Client: My target is a START-like domain-containing protein from a Bacteroidota bacterium. The site spans several helices, neighbouring strands and loops, and the binder is an antibody Fv.

Target: MVERVKLDLEFVIKSSPTILFQYLSTPSGLVEWFCDDVNIKGSKSYIFFWDGEENPAELVKKVNGKLVKFKLLNNPAEEYFQFEVTKDELTGDIGLLITDFVDADEVEDMNMIWESQVSDLRHALGLA

Starting design: VH: QVQLKESGPGLVAPSQSLSITCTVSGFSLTSKLVNWVRQPPGKGLEWLGMILRKGKEKYNSALKSRLSISKDNSKSQVFLKMNSLHTDDTARYYCARVQGSLLDYWGQGTTLTVSS VL: DIQMTQSPASLSASVGETVTITCRASGNIDEYLAWYQQKQGKSPQLLVYYTDELADGVPSRFSGSGSGTQYSLKINSLQPEDFGSYYCQHNLFWPYTFGGGTKLEIK

Predicted complex (target, then binder):
């Protein structure tokens, strides 16, 4: 049985927190970096698409301007992924905290995948 | 500097097809999306549609059977096509850059008149 | 699809007055609402986003508010350059429909 581990990644994103949150929480924003397409049924039922494959999800928590949490329905019930807008109290830097759950032997691969997606996010924001 | 410029035929007869080109500069179509919006004379704005990074198309529900949106990333161009034109399709057609679902930069628009 | 109902359709006011434009959504748009300003003969420009955030360069006399299905744009101390049309738009999920517009005429 492969152990599942929690992955926490933090990135500095030189953008306004409100604009960043729109990229984390809206269909137009999400399709610019996170997924190829997304459909919503009702207020909480999402379907994310990667390479034509459907990935059903549920929006389980949203704090406007701050945090959005999704549960992939094909994953274990206690797992989720989460995007959070952060602000460094000393520097004022705006950041993105990503939480995910992955197989313990896939941590390095998943780090690289998230780094690639965040690179796409920076390009979409006009940062790189 | 970010710029968008629409170009189209100006005058088209009813039942024919429209093709409008949006040429962009100052950003890449591989990282930013573009929406199409139209405005009939003396009336309000109407969202028409967009094309996603990987080519999925999203349309105004009432017009989707007549619309086609495509792009050529290497030419920095987005295309709007509409068939079976009516005089009601007379409008100024805009393309606009998307930032997070917001339309932060707009072209000047190009006027289409549908008349016999 | 969510429809946006905007009022009034037209409005006349004097320089220095305060005006309010309203926008009602046919369903909850969770504060994903933007306002655009269109001056006569020009393209629209983003004015306010996420209900109450001013776009860069927009004077503080503009303010947005609202929640759920009810939203407003307020212009304090109206100036001559504020003449034109104003449109709300929701951006919760496509299609991203606009309100019908408000034409603001300065006396």
């Amino acid at each position: 049985m492969v152990e599942r581990v929690k992955l926490d990644l933090e990135f500095v994103i030189k953008s306004s927190p409100t604009i960043l949150f729109q990229y984390l929480s809206t269909p137009s924003g999400l399709v610019e970096w996170f997924c190829d397409d997304v459909n919503i049924k009702g207020s909480k039922s999402y379907i994310f698409f990667w390479d034509g494959e459907e990935n059903p999800a549920e929006l389980v928590k949203k704090v406007n301007g701050k945090l959005v949490k999704f549960k992939l329905l094909n994953n274990p019930a206690e797992e989720y992924f989460q995007f959070e807008v952060t602000k460094d109290e000393l520097t004022g830097d705006i950041g993105l905290l990503i939480t995910d759950f992955v197989d313990a032997d896939e941590v390095e691969d998943m780090n690289m995948i998230w780094e690639s997606q965040v690179s796409d996010l920076r390009h979409a924001l006009g940062l790189a | 500097q970010v710029q968008l410029k629409e170009s189209g035929p100006g005058l088209v007869a009813p039942s024919q097809s429209l093709s409008i080109t949006c040429t962009v500069s100052g950003f890449s179509l591989t990282s930013k999306l573009v929406n199409w919006v139209r405005q009939p004379p003396g009336k309000g704005l109407e969202w028409l549609g967009m094309i996603l990074r990987k080519g999925k198309e999203k349309y105004n529900s009432a017009l989707k059977s007549r619309l086609s949106i495509s792009k050529d990333n290497s030419k920095s161009q987005v295309f709007l096509k509409m068939n079976s034109l009516h005089t009601d399709d007379t409008a100024r057609y805009y393309c606009a850059r998307v930032q997070g679902s917001l339309l932060d930069y707009w072209g000047q628009g190009t006027t289409l008149t549908v008349s016999s | 699809d969510i429809q946006m109902t905007q009022s009034p359709a037209s409005l006349s006011a004097s320089v220095g007055e305060t005006v309010t434009i309203t926008c009602r959504a046919s369903g909850n748009i969770d504060e994903y609402l933007a306002w655009y300003q269109q001056k006569q003969g020009k393209s629209p420009q983003l004015l306010v986003y996420y209900t109450d955030e001013l776009a860069d360069g927009v004077p503080s006399r503009f303010s947005g508010s609202g929640s759920g299905t009810q939203y407003s744009l307020k212009i304090n101390s109206l100036q001559p350059e504020d003449f034109g049309s104003y449109y709300c738009q929701h951006n919760l999920f496509w299609p991203y429909t606009f309100g019908g517009g408000t034409k603001l005429e300065i006396k």

Consultant: The structures are predictions, and the outcomes are computed from their interfaces, not measured. Numbering is sequential along each chain. Binder residues carry VH or VL; all others are the target's.

Client: VH Lys32 rests against Ala124 and hydrogen-bonds to its backbone. What about VH Lys32 to Asn?

Consultant: The mutant ranks better and becomes the running best. Asn keeps the bond without the packing, while VL Tyr32 gains contact with Gln22. A short, neutral donor apparently suffices.

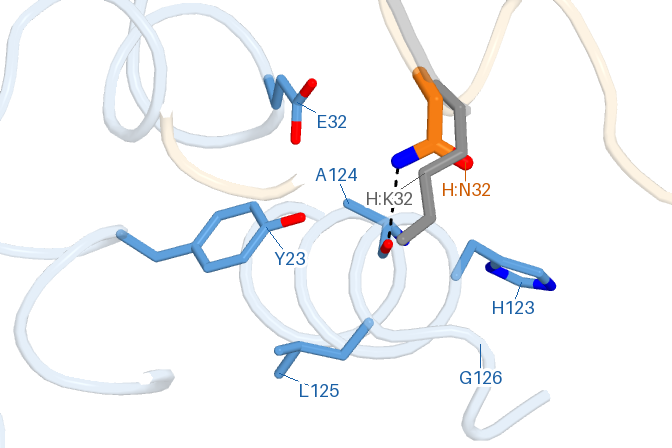
VH Lys32 to Asn near Glu32 and Ala124, with the old side chain gray, the new orange and target residues blue. Dashes in these pictures mark polar contacts in a single prediction; some don't hold up in repeat predictions, and the text doesn't count them.

Client: And VH Gly100 to Asp with VL Glu31 to Lys? The glycine's backbone bonds to Tyr23; the glutamate grazes Asn64.

Consultant: That ranks far worse, and no reliable complex is predicted. Burying a carboxylate near Glu32 may be costly, but the changes aren't separated.

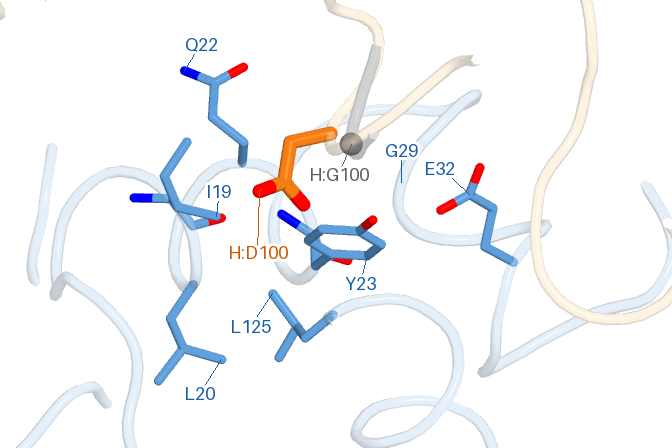
VH Gly100 to Asp, laid onto the earlier design's pose, near Tyr23 and Glu32.

Client: Take VL Tyr32 to Ile with VL Asn91 to Tyr. The original tyrosine contacts Gln22, Thr26 and Lys62 and hydrogen-bonds to Ser25 and Lys62; the asparagine brushes Gln22 and Thr26.

Consultant: The pair ranks worse. VL Tyr91 bonds to Gln22, but VL Ile32 retains only Thr26. Losing the original ring and hydroxyl probably outweighs the gain.

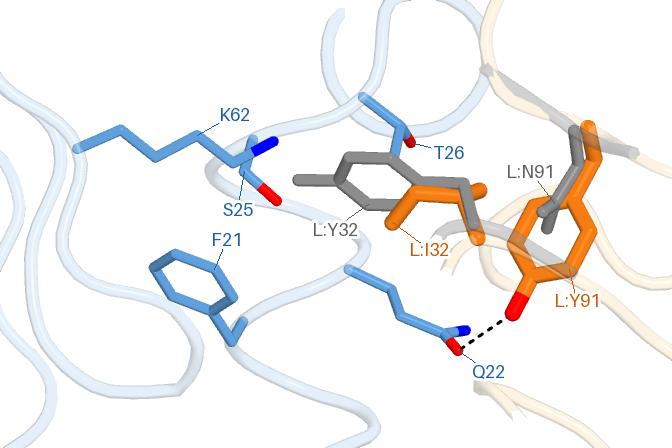
VL Tyr32 to Ile and VL Asn91 to Tyr, with Gln22, Thr26 and Lys62.

Client: What of VH Gly100 to Ala, at the Tyr23 backbone bond, plus VL Asn91 to Glu, beside Gln22 and Thr26?

Consultant: This ranks better, and both changes carry forward. VH Ala100 packs against Gln22 and Tyr23 and adds a backbone bond to Glu32. VL Glu91 bonds to Gln22, and VH Asn32 to Glu32. The methyl plausibly fills a small gap.

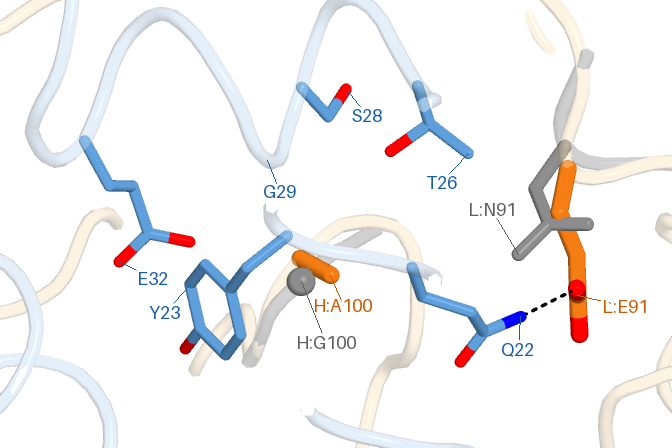
VH Gly100 to Ala and VL Asn91 to Glu, with Gln22, Tyr23 and Glu32.

Client: Suppose VH Ala100 to Gly alone takes that methyl away from Gln22 and Tyr23?

Consultant: The reversal ranks worse. Glycine keeps only the Tyr23 bond. This isolates a benefit from alanine, probably through packing or a steadier loop.

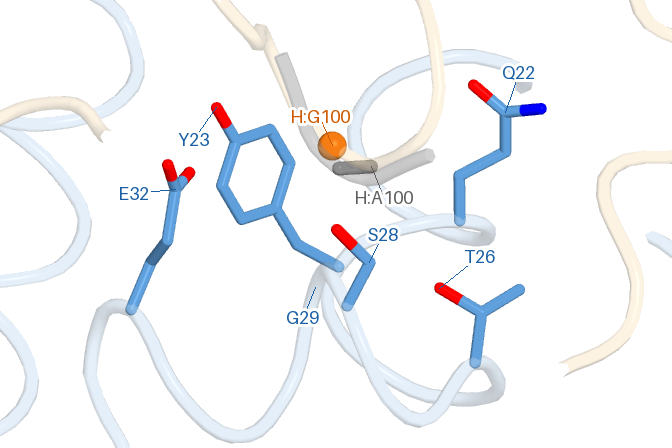
VH Ala100 to Gly beside Gln22 and Tyr23.

Client: How about VH Arg53 to Tyr with VH Ala100 to Leu, against Gln22 and Tyr23? The arginine salt-bridges Asp120, bonds to the Val31 and Cys35 backbones, and lies against Glu32 and Trp33.

Consultant: It ranks far worse, with no dependable placement on the target. Tyrosine cannot reproduce that charged network, and leucine may overfill alanine's space; either could be responsible.

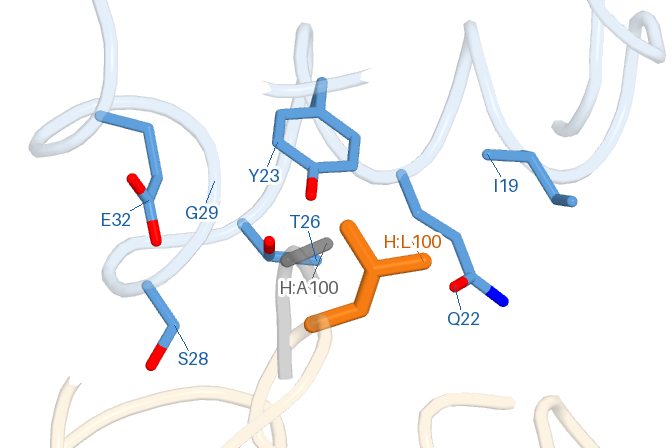
VH Ala100 to Leu among Gln22, Tyr23 and Glu32.

Client: VH Leu102 skims Ile19 and Gln22, and VL Tyr50 touches Thr18. What follows from VH Leu102 to Lys with VL Tyr50 to Phe?

Consultant: Together they rank far worse. Lysine bonds to Gln22 and phenylalanine contacts Thr18 and Asn64, but VH Asn32 loses both hydrogen bonds and VH Arg53 leaves Trp33. The new charge may shift how VH sits.

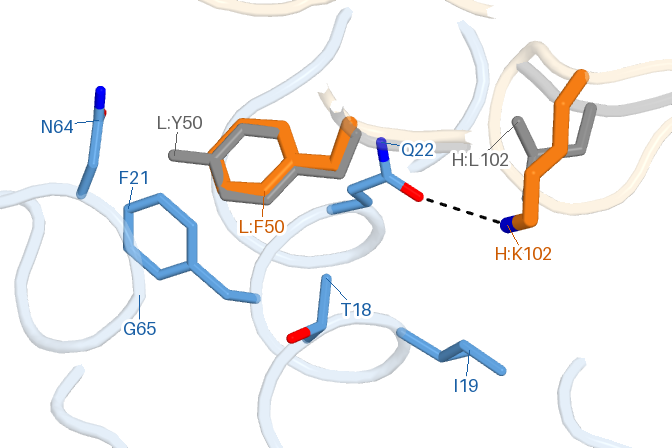
VL Tyr50 to Phe and VH Leu102 to Lys, with Thr18, Gln22 and Asn64.

Client: Consider VH Asn32 to His with VH Arg53 to Ile. The asparagine bonds to Glu32 and Ala124; the arginine links Val31, Cys35 and Asp120.

Consultant: This mutant ranks far worse. Histidine keeps the Ala124 bond, but isoleucine hardly reaches Val31 and Glu32. The lost arginine network is the likelier cause.

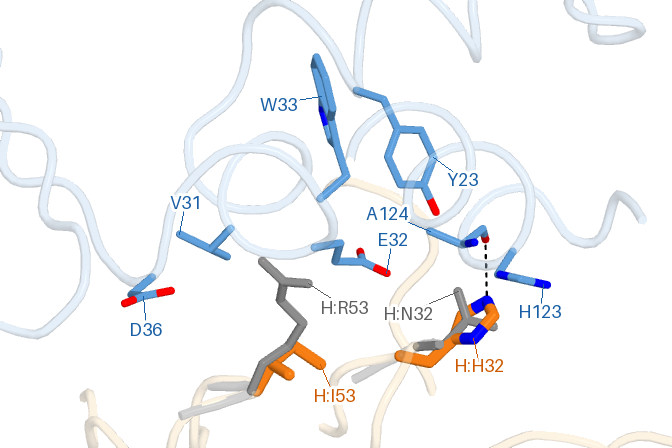
VH Arg53 to Ile and VH Asn32 to His, with Val31, Glu32 and Ala124.

Client: And VH Leu52 to Gly with VL Phe93 to Asn? Leucine covers Val31 and Asp37; phenylalanine covers Pro27, Asn39 and Ile40.

Consultant: They rank worse. Glycine makes no lasting contact, and asparagine keeps only Pro27. Thinner packing over the strand could explain it.

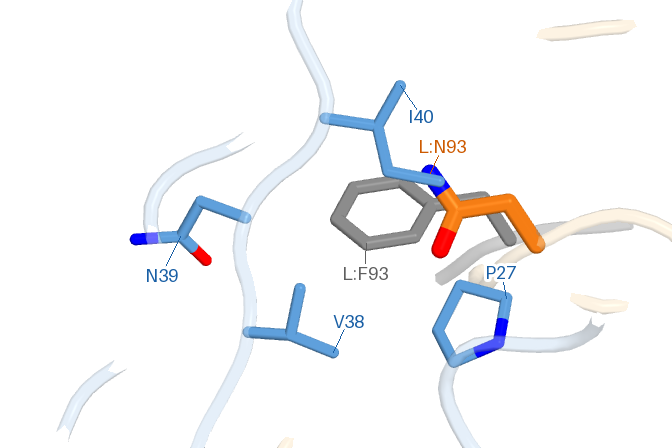
VL Phe93 to Asn near Pro27, Asn39 and Ile40.

Client: What about VH Arg53 to Val, at the Asp120 bridge, with VH Gln99 to Phe, where glutamine touches Tyr23?

Consultant: The combination ranks worse. Phenylalanine reaches Ile19, Tyr23 and Leu125, but valine merely brushes Val31, and VH Asn32 loses both bonds. The polar losses may mask useful packing.

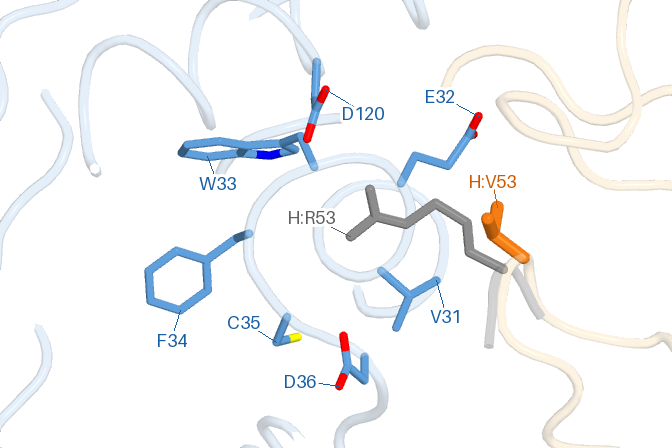
VH Arg53 to Val near Val31, Cys35 and Asp120.

Client: How does VH Leu102 to Arg fare alone, given leucine's faint contact with Ile19 and Gln22?

Consultant: It ranks far worse. Local contacts stay faint and don't explain that, but VH Asn32 and VH Arg53 suffer the same losses as with lysine. A long cation here seems to disturb distant contacts.

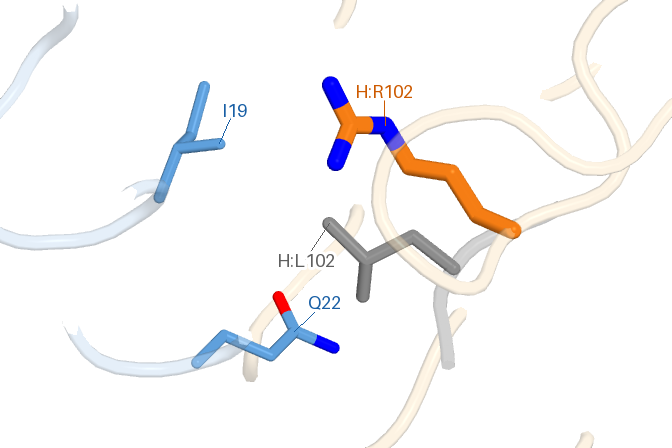
VH Leu102 to Arg beside Ile19 and Gln22.

Client: Take VH Arg53 to Ile with VH Lys54 to Arg. The originals salt-bridge Asp120 and Asp36, respectively.

Consultant: That one ranks worse. VH Arg54 bridges Asp36 and Asp51, while isoleucine only grazes Val31 and Glu32. An arginine next door apparently cannot substitute.

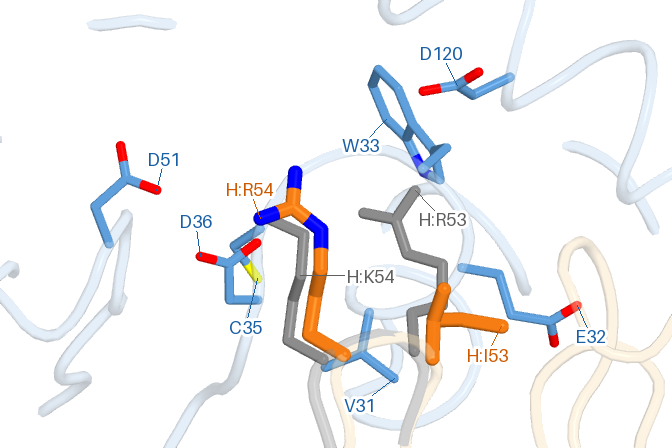
VH Arg53 to Ile and VH Lys54 to Arg, with Asp36, Asp51 and Asp120.

Client: And VH Ser31 to Leu with VL Tyr49 to Asn? Serine touches His123; the framework tyrosine lies over Thr18 and Ile19.

Consultant: The result ranks far worse. Leucine adds contact with Asp120, and asparagine trades the ring's packing for a Gln22 bond. Uncovering Ile19 or crowding an acid with leucine could each hurt.

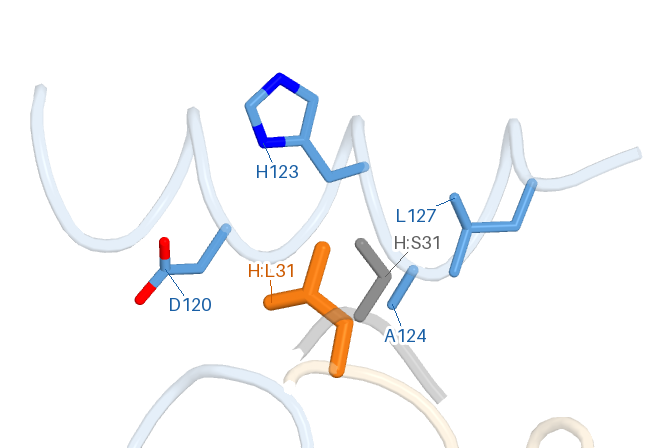
VH Ser31 to Leu near Asp120 and His123.

Client: What if VH Ser31 to Leu, at His123, accompanies VL Trp94 to Leu? Tryptophan spans Pro27, Val31 and Val38.

Consultant: This also ranks far worse. VH Leu31 still touches His123, but VL Leu94 just skims Ser28. Losing the broad ring is a plausible cause, though both mutants share VH Leu31.

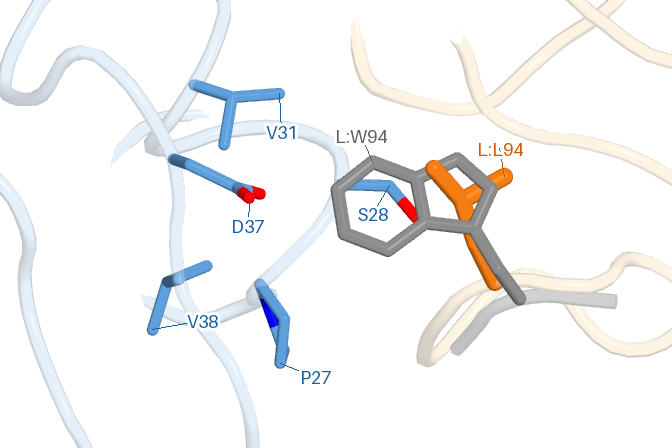
VL Trp94 to Leu near Pro27, Val31 and Val38.

Client: Consider VH Gln99 to Phe with VL Phe93 to Asp. The old residues touch Tyr23, and Pro27, Asn39 and Ile40, respectively.

Consultant: The mutant ranks better and is now the running best. VH Phe99 settles against Ile19 and Leu125, while VL Asp93 keeps Pro27 and Ile40. Covering that hydrophobic patch probably helps when VH Arg53 is intact, but neither change is isolated.

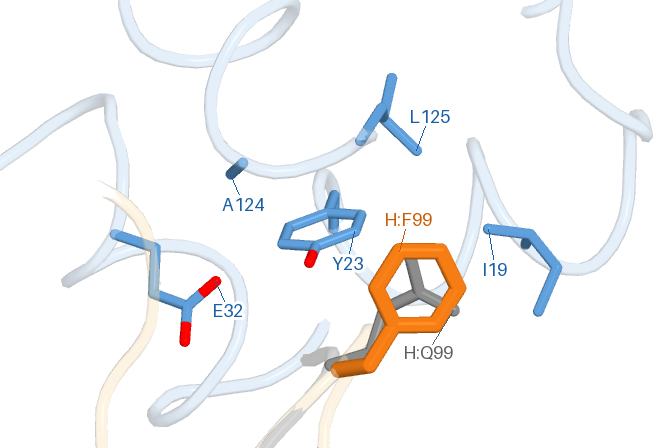
VH Gln99 to Phe among Ile19, Tyr23 and Leu125.

Client: VL Glu91 hydrogen-bonds to Gln22. What does VL Glu91 to Asn do?

Consultant: It ranks about the same, so glutamate stays. Asparagine also bonds to Gln22, suggesting the charge is dispensable.

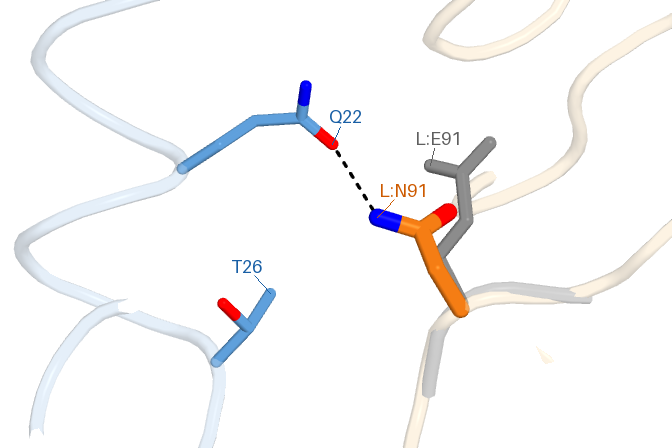
VL Glu91 to Asn beside Gln22 and Thr26.

Client: And VL Tyr50 to Asp, where the ring meets Thr18?

Consultant: That ranks worse. Aspartate scarcely reaches Gln22, VL Asp30 loses its links to Lys62 and Asn64, and VL Glu53 loses its Thr18 bond. The ring may support these acidic neighbours, which another acid could repel.

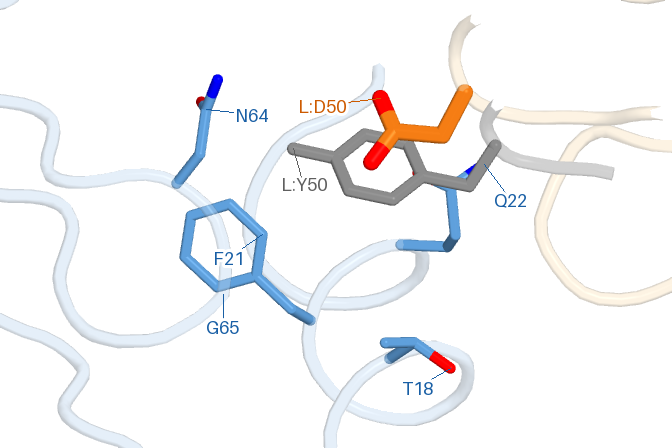
VL Tyr50 to Asp near Thr18, Gln22 and Asn64.

Client: Which design is best overall?

Consultant: The one combining VH Lys32 to Asn, VH Gln99 to Phe, VH Gly100 to Ala, VL Asn91 to Glu and VL Phe93 to Asp. It ranks far better than the start, with a confidently predicted interface.

Final design: VH: QVQLKESGPGLVAPSQSLSITCTVSGFSLTSNLVNWVRQPPGKGLEWLGMILRKGKEKYNSALKSRLSISKDNSKSQVFLKMNSLHTDDTARYYCARVFASLLDYWGQGTTLTVSS VL: DIQMTQSPASLSASVGETVTITCRASGNIDEYLAWYQQKQGKSPQLLVYYTDELADGVPSRFSGSGSGTQYSLKINSLQPEDFGSYYCQHELDWPYTFGGGTKLEIK

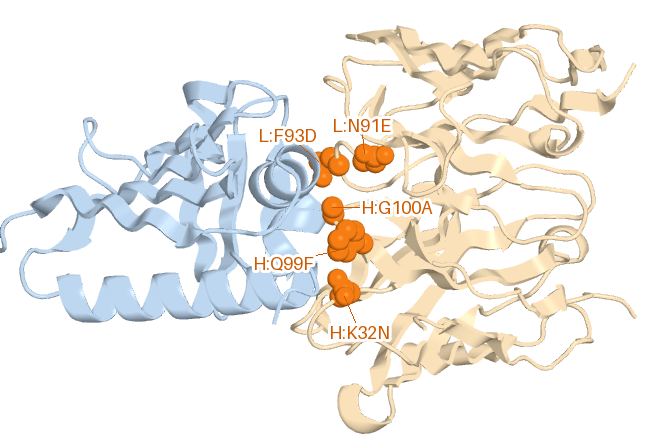
The final complex, with the target pale blue, the binder pale orange and side chains differing from the start as orange spheres.

Client: What does this target want from a binder?

Consultant: The predictions favor VH Arg53 linking Asp120 to the target backbone, small VH Ala100 against Gln22 and Tyr23, and neutral VH Asn32 bonding to Glu32 and Ala124. VH lysines face Asp36 and Asp37, and either Glu or Asn at VL 91 serves Gln22.

They also favor VL Tyr50 on Thr18 and, on evidence from paired changes, broad packing elsewhere: VH Phe99 on Ile19 and Leu125, VL Tyr49 on Thr18 and Ile19, VL Tyr32 on Thr26 and Lys62, and VH Leu52 and VL Trp94 around Val31. They disfavor replacing VH Arg53, a positive charge at VH 102, an acid at VL 50 and, less certainly, bulk or charge at VH 100 and leucine at VH 31.